Interviewer: One arginine in a helix dominates this site on the target, regulatory protein spx from Bacillota, a transcription regulator. Which chains are we discussing?

Designer: Two: the target and a 64-residue minibinder.
Target: MNFLFVEYPKCSTCQKAKKWLDAHGVSYDSRSIVEQNPSAAELKEWVARSGLPLKRFFNTSGRKYQALGLKDRLPQMSEAEQLELLATDGMLVKRPLLVGSGLVLAGFREKEWEAALEG
Starting binder: GPYFDEESFIEDAVDALKEKYGIDIDSKVWKLVMKVVEEVIKKYSEEDEALKAFLKEFKKRKNQ

Structure prediction before any mutation:
């Protein structure tokens, strides 16, 4: 199975995740979350496939998230509005994302990735 | 400029604050985060040393 690995290449967490994938023999293609940022339609599909809440797809530790005060704004926004917001700037999107036909993972959480990919 | 990516470092610093101290990031805390980040990235060539310095300096100023 070949995954899509959506990353910010300069991010240390993304680099760690990539090393983990390589060490576990996982096949993937890389995509820049900045230069080829996800669309609202892609994010809607990925959120649904992940079974995770939409908020897991926000980069809550990022400069833009904090500067826009999104912690207080997101509860006042519809799902559609949140997806459109994420699509405006890849730096708002949580990374890395691992996208497969049957699963989507958001953010590198080693135990979560082990359970999803090895079980 | 810095020896490592500033955006990635900011995220690691905020993650470390949340994980180690359970700190809620409001606007005042965020301003302090950015001030300390700016100072630290100028002084250190390695990200892990910069992160240690960030946590130490942040805790010091937060406790003032």
């Amino acid at each position: 199975m070949n995954f899509l690995f959506v990353e910010y290449p300069k991010c240390s967490t993304c680099q760690k995740a990539k090393k983990w994938l390589d060490a576990h023999g996982v096949s993937y293609d890389s995509r820049s979350i900045v230069e080829q940022n996800p669309s609202a339609a892609e994010l809607k599909e990925w959120v649904a496939r992940s079974g995770l809440p939409l908020k897991r797809f926000f980069n809550t530790s990022g400069r833009k998230y904090q500067a826009l005060g999104l912690k207080d704004r997101l509860p006042q926004m519809s799902e559609a509005e949140q997806l459109e917001l994420l699509a405006t700037d890849g730096m708002l999107v949580k990374r890395p994302l691992l996208v497969g036909s049957g699963l989507v993972l958001a953010g590198f959480r080693e135990k979560e990735w082990e359970a999803a990919l090895e079980g | 400029g810095p020896y490592f990516d500033e955006e990635s470092f900011i995220e690691d610093a905020v993650d470390a604050l949340k994980e180690k101290y359970g700190i809620d990031i409001d606007s005042k805390v965020w301003k302090l985060v950015m001030k300390v980040v700016e100072e630290v990235i100028k002084k250190y060539s390695e990200e892990d040393e910069a992160l240690k310095a960030f946590l130490k300096e942040f805790k010091k100023r937060k406790n003032q």
That arginine is the target's R63. In the starting design, the binder's E6 and E7 form salt bridges with it, while E7, I10 and W30 pack against it. Nearby, the binder's E11 reaches the target's N59, S61, G62 and R95. Every structure and every verdict here comes from computation, not from laboratory measurement.

Interviewer: Start with K18->R, on the binder's helix 1. How does it compare with the starting design?

Designer: The mutant scores above it and becomes the incumbent. K18 has a hydrogen bond to the target's T60. R18 bonds to T60 and S61, and to the backbone of T60 as well. Arginine keeps the positive charge and has more hydrogen-bonding groups than lysine, which probably suits this polar stretch.

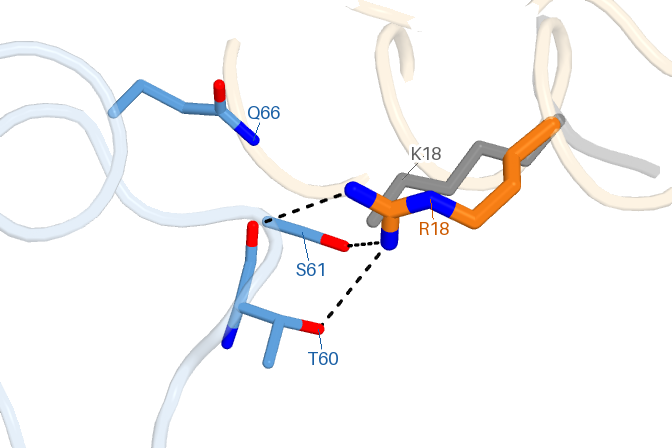
Close-up of K18->R beside the target's T60, S61 and Q66, with the old side chain in gray, the new one in orange and the target's residues in blue. Throughout, dashed lines are the polar contacts of just the one model drawn; the text goes by what most predictions agree on, which may be fewer bonds.

Interviewer: Next is I25->Y, in the loop after helix 1. Does an aromatic ring do well there?

Designer: Predicted affinity decreases sharply, so the incumbent stays. I25 packs against the target's Q66; Y25 loses that and makes only slight contact with K71. R18 also gives up its hydrogen bonds to T60, both side chain and backbone. The larger, more polar tyrosine may simply fit this spot less well than isoleucine.

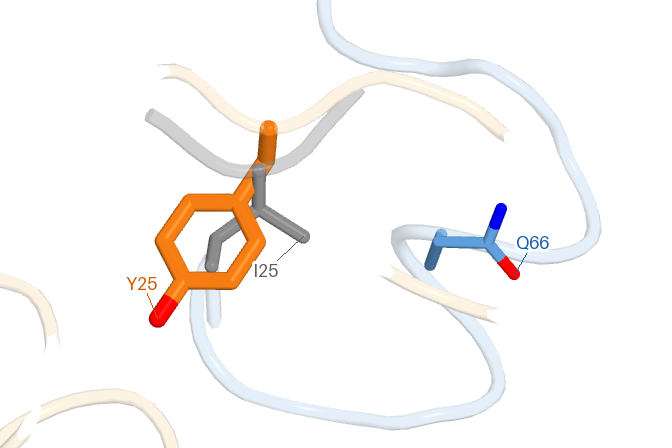
Close-up of I25->Y beside the target's Q66.

Interviewer: Now a pair on helix 1, E11->H + D12->N. What happens when both acids go?

Designer: The double mutant is a much poorer predicted binder and is dropped. E11 has a salt bridge with the target's R95, a hydrogen bond to N59, and packing on S61 and G62. H11 only packs, on S61 and R95. N12 keeps D12's hydrogen bond to S12 and adds one to T13. Losing the negative charge facing R95 is a likely cause, though the pair doesn't separate the two edits.

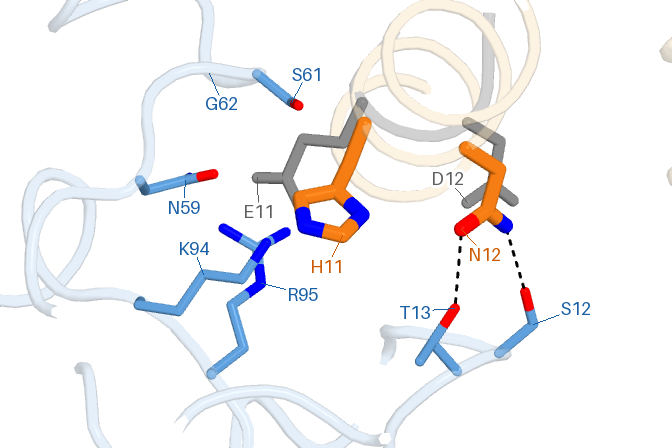
Close-up of E11->H + D12->N among the target's S12, T13, N59, S61, G62, K94 and R95.

Interviewer: D15->I, also on helix 1, swaps an acid for a greasy side chain. Better or worse?

Designer: Worse: the calculation disfavors it, and the incumbent holds. D15 has a hydrogen bond to the target's S61. I15 still packs on that serine but can't make a side-chain hydrogen bond, which is probably what costs it against such a small, polar partner.

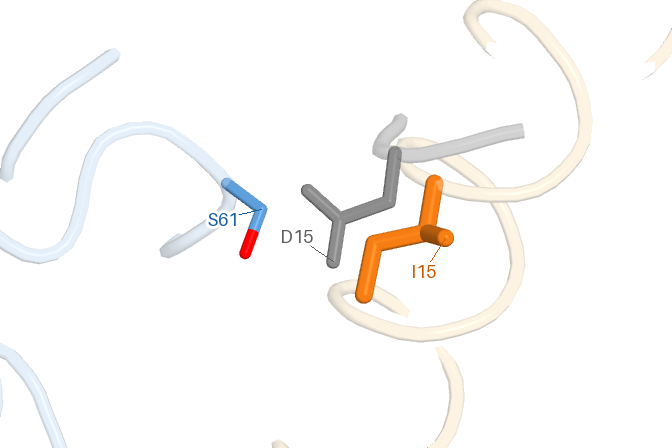
Close-up of D15->I beside the target's S61.

Interviewer: E11->D + I25->M keeps the acid at 11 but shortens it, and changes the loop residue too. How does that fare?

Designer: It is expected to be a weaker binder than the incumbent, though the drop isn't among the large ones. D11 keeps both the hydrogen bond to the target's N59 and the salt bridge with R95, but not the packing on S61 and G62. M25 still packs on Q66. The shorter acid may fill the site less well; with two edits made together, that stays a guess.

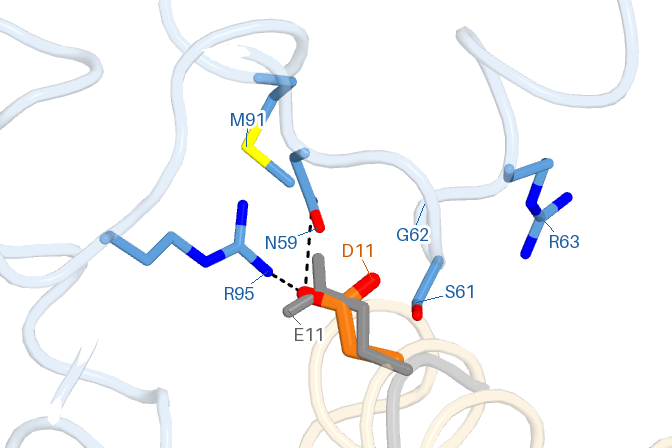
Close-up of E11->D among the target's N59, S61, G62, R63, M91 and R95.

Interviewer: Take V14->Y, in the middle of helix 1. Is there room for a ring?

Designer: Apparently not: this mutant scores far below the incumbent. V14 packs on the target's S61. With Y14 the model settles on no reliable placement, so there are no new contacts to interpret. Tyrosine's bulk is the plainest suspect.

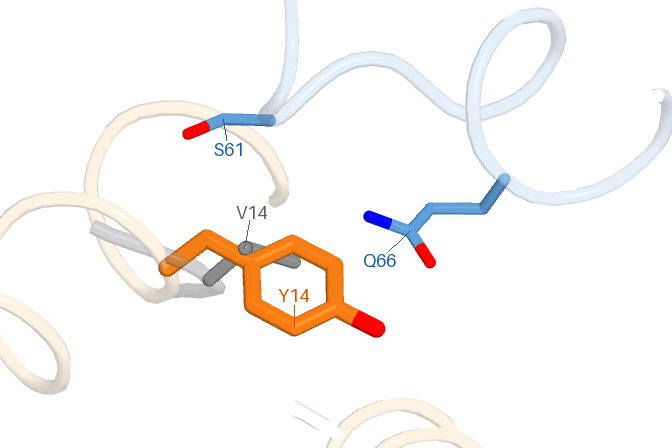
Close-up of V14->Y beside the target's S61 and Q66.

Interviewer: E11->R + I25->M reverses the charge at 11 and brings methionine back at 25. What does the prediction say?

Designer: Predicted affinity decreases by a large margin, and the incumbent is kept. Neither R11 nor M25 gets a dependable position, so what replaces E11's bonds to the target's N59 and R95, or I25's packing on Q66, can't be read. An arginine facing R95 would meet like charge, which probably hurts, but the edits weren't tested apart.

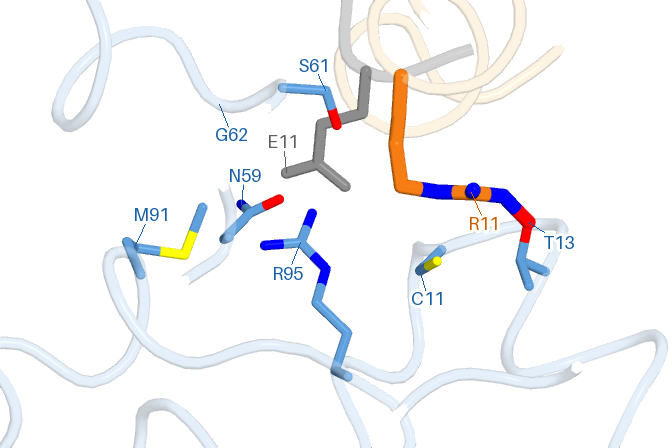
Close-up of E11->R among the target's C11, T13, N59, S61, G62, M91 and R95.

Interviewer: E7->W, at the start of helix 1, puts a large aromatic next to R63. Does that pay?

Designer: No, it is strongly disfavored by the calculation. E7 packs on the target's R63 and M91 and has a salt bridge with R63. W7 keeps the packing but has no charge to pair with the arginine. The binder's S8 also loses its hydrogen bond to the backbone of the target's S12. The missing charge pair is the likeliest reason.

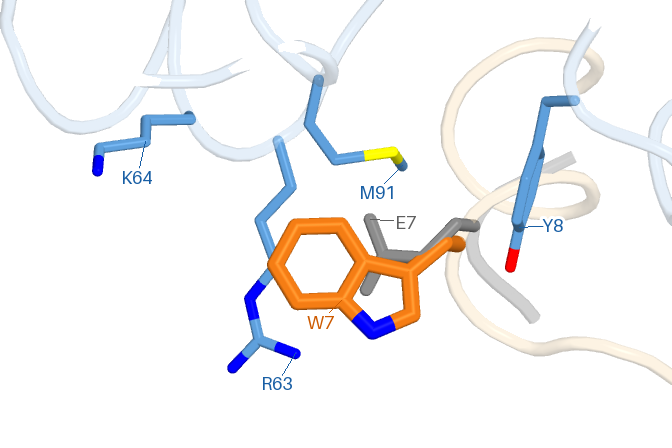
Close-up of E7->W beside the target's Y8, R63, K64 and M91.

Interviewer: E11->Q nearly preserves the shape of the side chain and removes only the charge. Is that enough to matter?

Designer: Yes, and heavily: the mutant is a far poorer predicted binder. Q11 still reaches the target's R95, but through a hydrogen bond instead of a salt bridge. It packs on S61, while the contacts with N59 and G62 are gone. As a single edit of nearly unchanged size, it points to the negative charge as the valuable part.

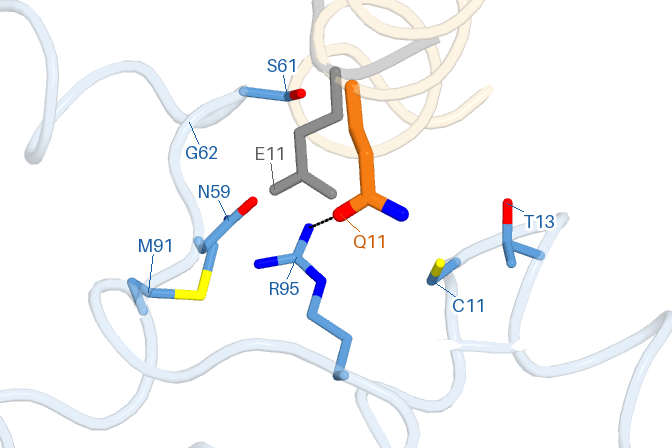
Close-up of E11->Q among the target's C11, T13, N59, S61, G62, M91 and R95.

Interviewer: E11->K + D24->I removes two acids, one on helix 1 and one in the following loop. Where does it land?

Designer: Well below the incumbent, which carries on. E11 pairs with the target's R95 and D24 with K71, and both salt bridges depend on the binder's negative charge. The mutant has no trustworthy modelled placement, so its own contacts are unknown. Lost charge pairing is a fair inference, but the two positions can't be weighed separately.

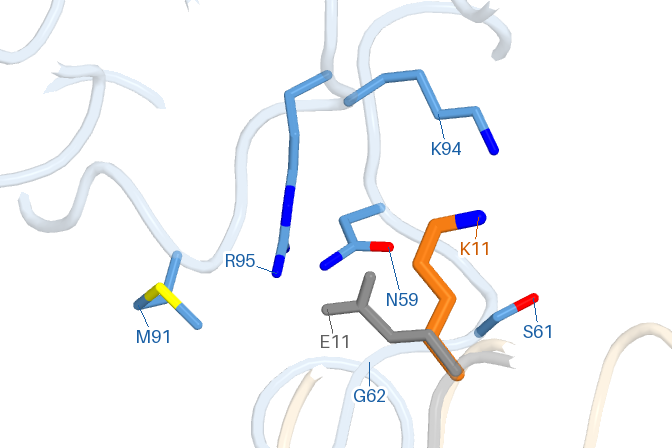
Close-up of E11->K, laid onto the earlier design's pose, among the target's N59, S61, G62, M91, K94 and R95.

Interviewer: What about E11->W, alone, trading the acid for the largest side chain?

Designer: It is expected to be a much weaker binder. The model gives W11 no firm position against the target, so only the losses can be named: E11's salt bridge with R95, its hydrogen bond to N59, and its packing on S61 and G62. Tryptophan is bulky and uncharged, so it can't restore the pairing with R95.

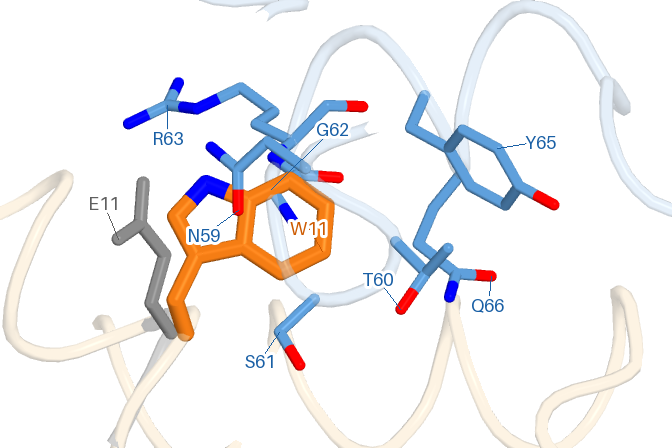
Close-up of E11->W, laid onto the earlier design's pose, among the target's N59, T60, S61, G62, R63, Y65 and Q66.

Interviewer: E11->L + W30->Y changes helix 1 and helix 2 together. Does the pair hold up?

Designer: It doesn't; predicted affinity decreases greatly. W30 packs on the target's R63 and Q66, while E11 serves N59, S61, G62 and R95. Neither L11 nor Y30 is placed with confidence. Leucine can't pair with R95's charge, which probably contributes, but the share due to W30->Y is unknown.

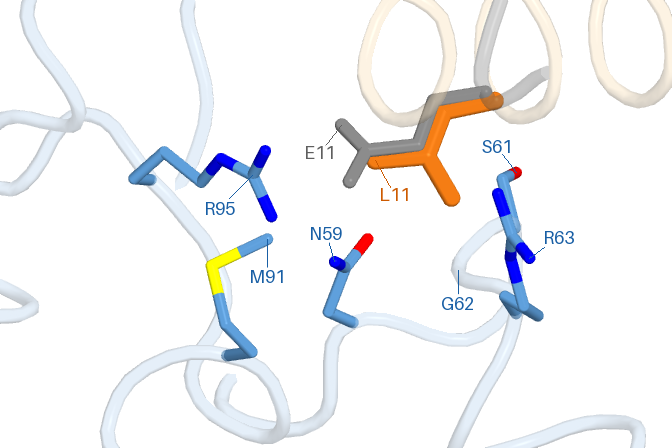
Close-up of E11->L, laid onto the earlier design's pose, among the target's N59, S61, G62, R63, M91 and R95.

Interviewer: And E11->T, a small polar side chain on its own?

Designer: The mutant scores below the incumbent, though by less than the glutamine or tryptophan version. T11 only packs on the target's S61, losing N59, G62 and R95. Elsewhere, the binder's E7 gains a hydrogen bond to the backbone of R63 but stops packing on it, and D12 gains one to T13. Those gains may soften the loss of charge without making up for it.

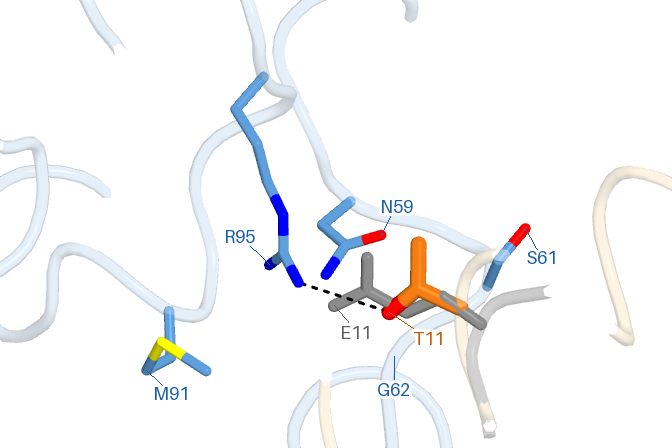
Close-up of E11->T among the target's N59, S61, G62, M91 and R95.

Interviewer: E47->R moves to helix 3, out at the edge, and flips a charge. Any effect?

Designer: Yes, it is favored by the calculation and becomes the new incumbent. The contacts don't say why: E47 only grazes the target's S12, and R47 does the same. It's better to leave this one unexplained.

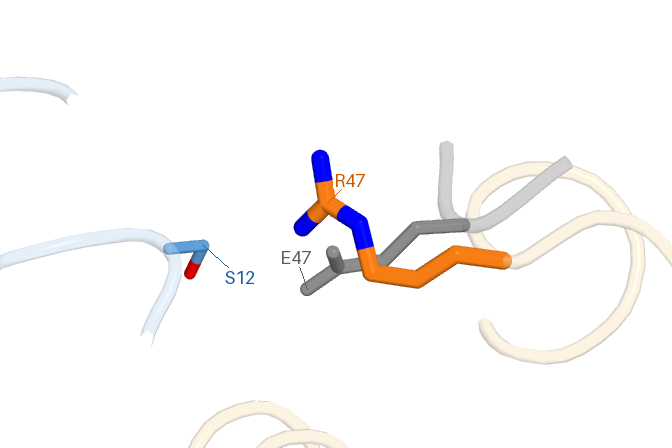
Close-up of E47->R beside the target's S12.

Interviewer: D24->E + W30->Y keeps the loop acid but lengthens it, and swaps one aromatic for another on helix 2. What comes of it?

Designer: A poorer predicted binder, so the incumbent remains. E24 keeps the salt bridge with the target's K71. Y30 still packs on Q66 but no longer on R63, and the binder's I25 loses its own packing on Q66. Tyrosine's smaller ring system may cover less of the target than tryptophan's, though D24->E could share the blame.

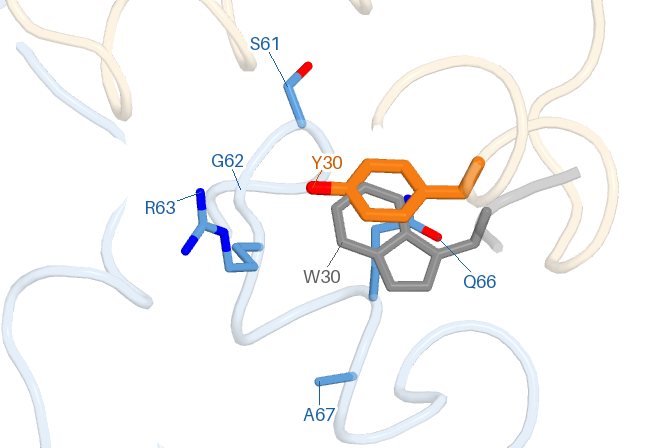
Close-up of W30->Y among the target's S61, G62, R63, Q66 and A67.

Interviewer: S8->L + V33->T puts a greasy side chain on helix 1 and a polar one on helix 2. Does the exchange help?

Designer: It does: the double mutant scores above the incumbent and replaces it. S8's hydrogen bond to the backbone of the target's S12 gives way to L8 packing on Y8, K10 and C11. D5 trades packing on Y8 and K10 for a salt bridge with K10, W30 adds packing on A67, and E6 loses its salt bridge with R63. Position 33 has no steady target contact before or after. L8's new hydrophobic contact is the likelier source of the gain, but the edits aren't separated.

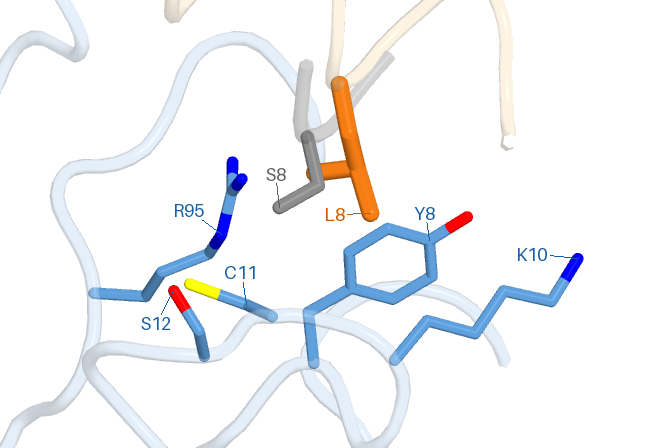
Close-up of S8->L among the target's Y8, K10, C11, S12 and R95.

Interviewer: I25->Y returns, now on this new incumbent. Does the changed background alter the verdict?

Designer: The direction is the same, but the fall is smaller: the mutant is expected to be a weaker binder, and the incumbent stands. This time Y25 keeps the packing on the target's Q66, and E6 regains its salt bridge with R63. On contacts alone it looks no worse, so they don't explain the result.

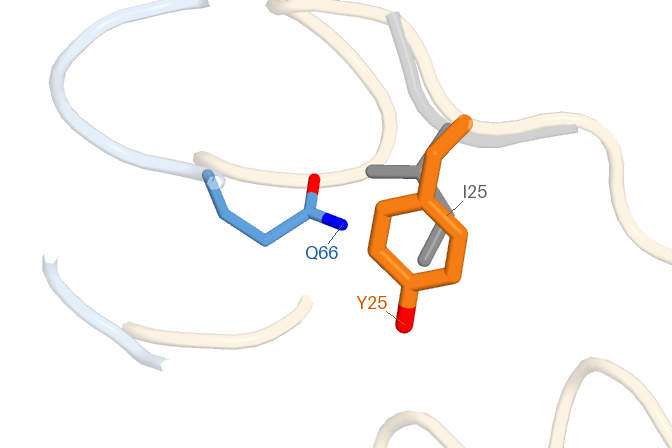
Close-up of I25->Y beside the target's Q66.

Interviewer: Which design finishes best?

Designer: The one carrying S8->L, K18->R, V33->T and E47->R, which scores far above the starting design, with a confidently modelled interface.
Final binder: GPYFDEELFIEDAVDALREKYGIDIDSKVWKLTMKVVEEVIKKYSERDEALKAFLKEFKKRKNQ

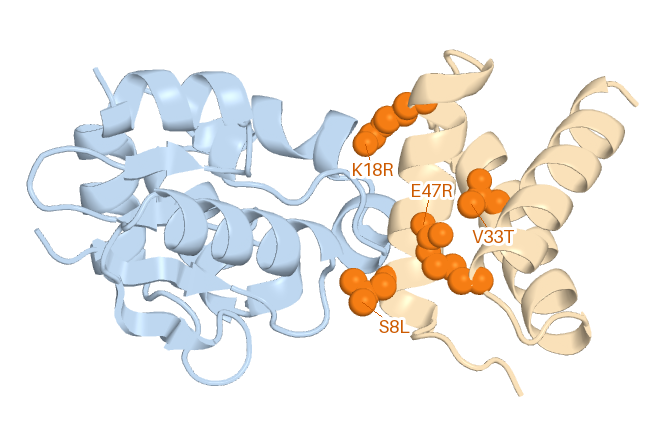
The whole final complex, with the target in pale blue, the binder in pale orange, and the side chains that differ from the start as orange spheres.

Interviewer: So what does this target want from a binder?

Designer: The predictions favor a helix 1 with acids facing the target's arginines. E11 matters most clearly: every replacement tried scores lower, and glutamine, tryptophan and threonine do so as single edits. Keep a glutamate there for N59 and R95. Keep E7 too, since R63 seems to want a charge partner as well as packing.

Around S61 and T60, the calculations favor a compact V14, a hydrogen-bonding D15 and an arginine at 18; tyrosine at 14 and isoleucine at 15 both score lower. Toward Y8, K10 and C11, a hydrophobic L8 looks useful, though it was tested only with V33->T.

At 25, isoleucine is preferred to tyrosine in both backgrounds, while methionine was never tested alone. W30 covers R63, Q66 and A67, and D24 pairs with K71; keeping both is sensible, but their edits always came in combinations. R47 is favored for reasons the contacts don't reveal. Above all, avoid giving up negative charge near R63 and R95, or forcing bulk in at position 14.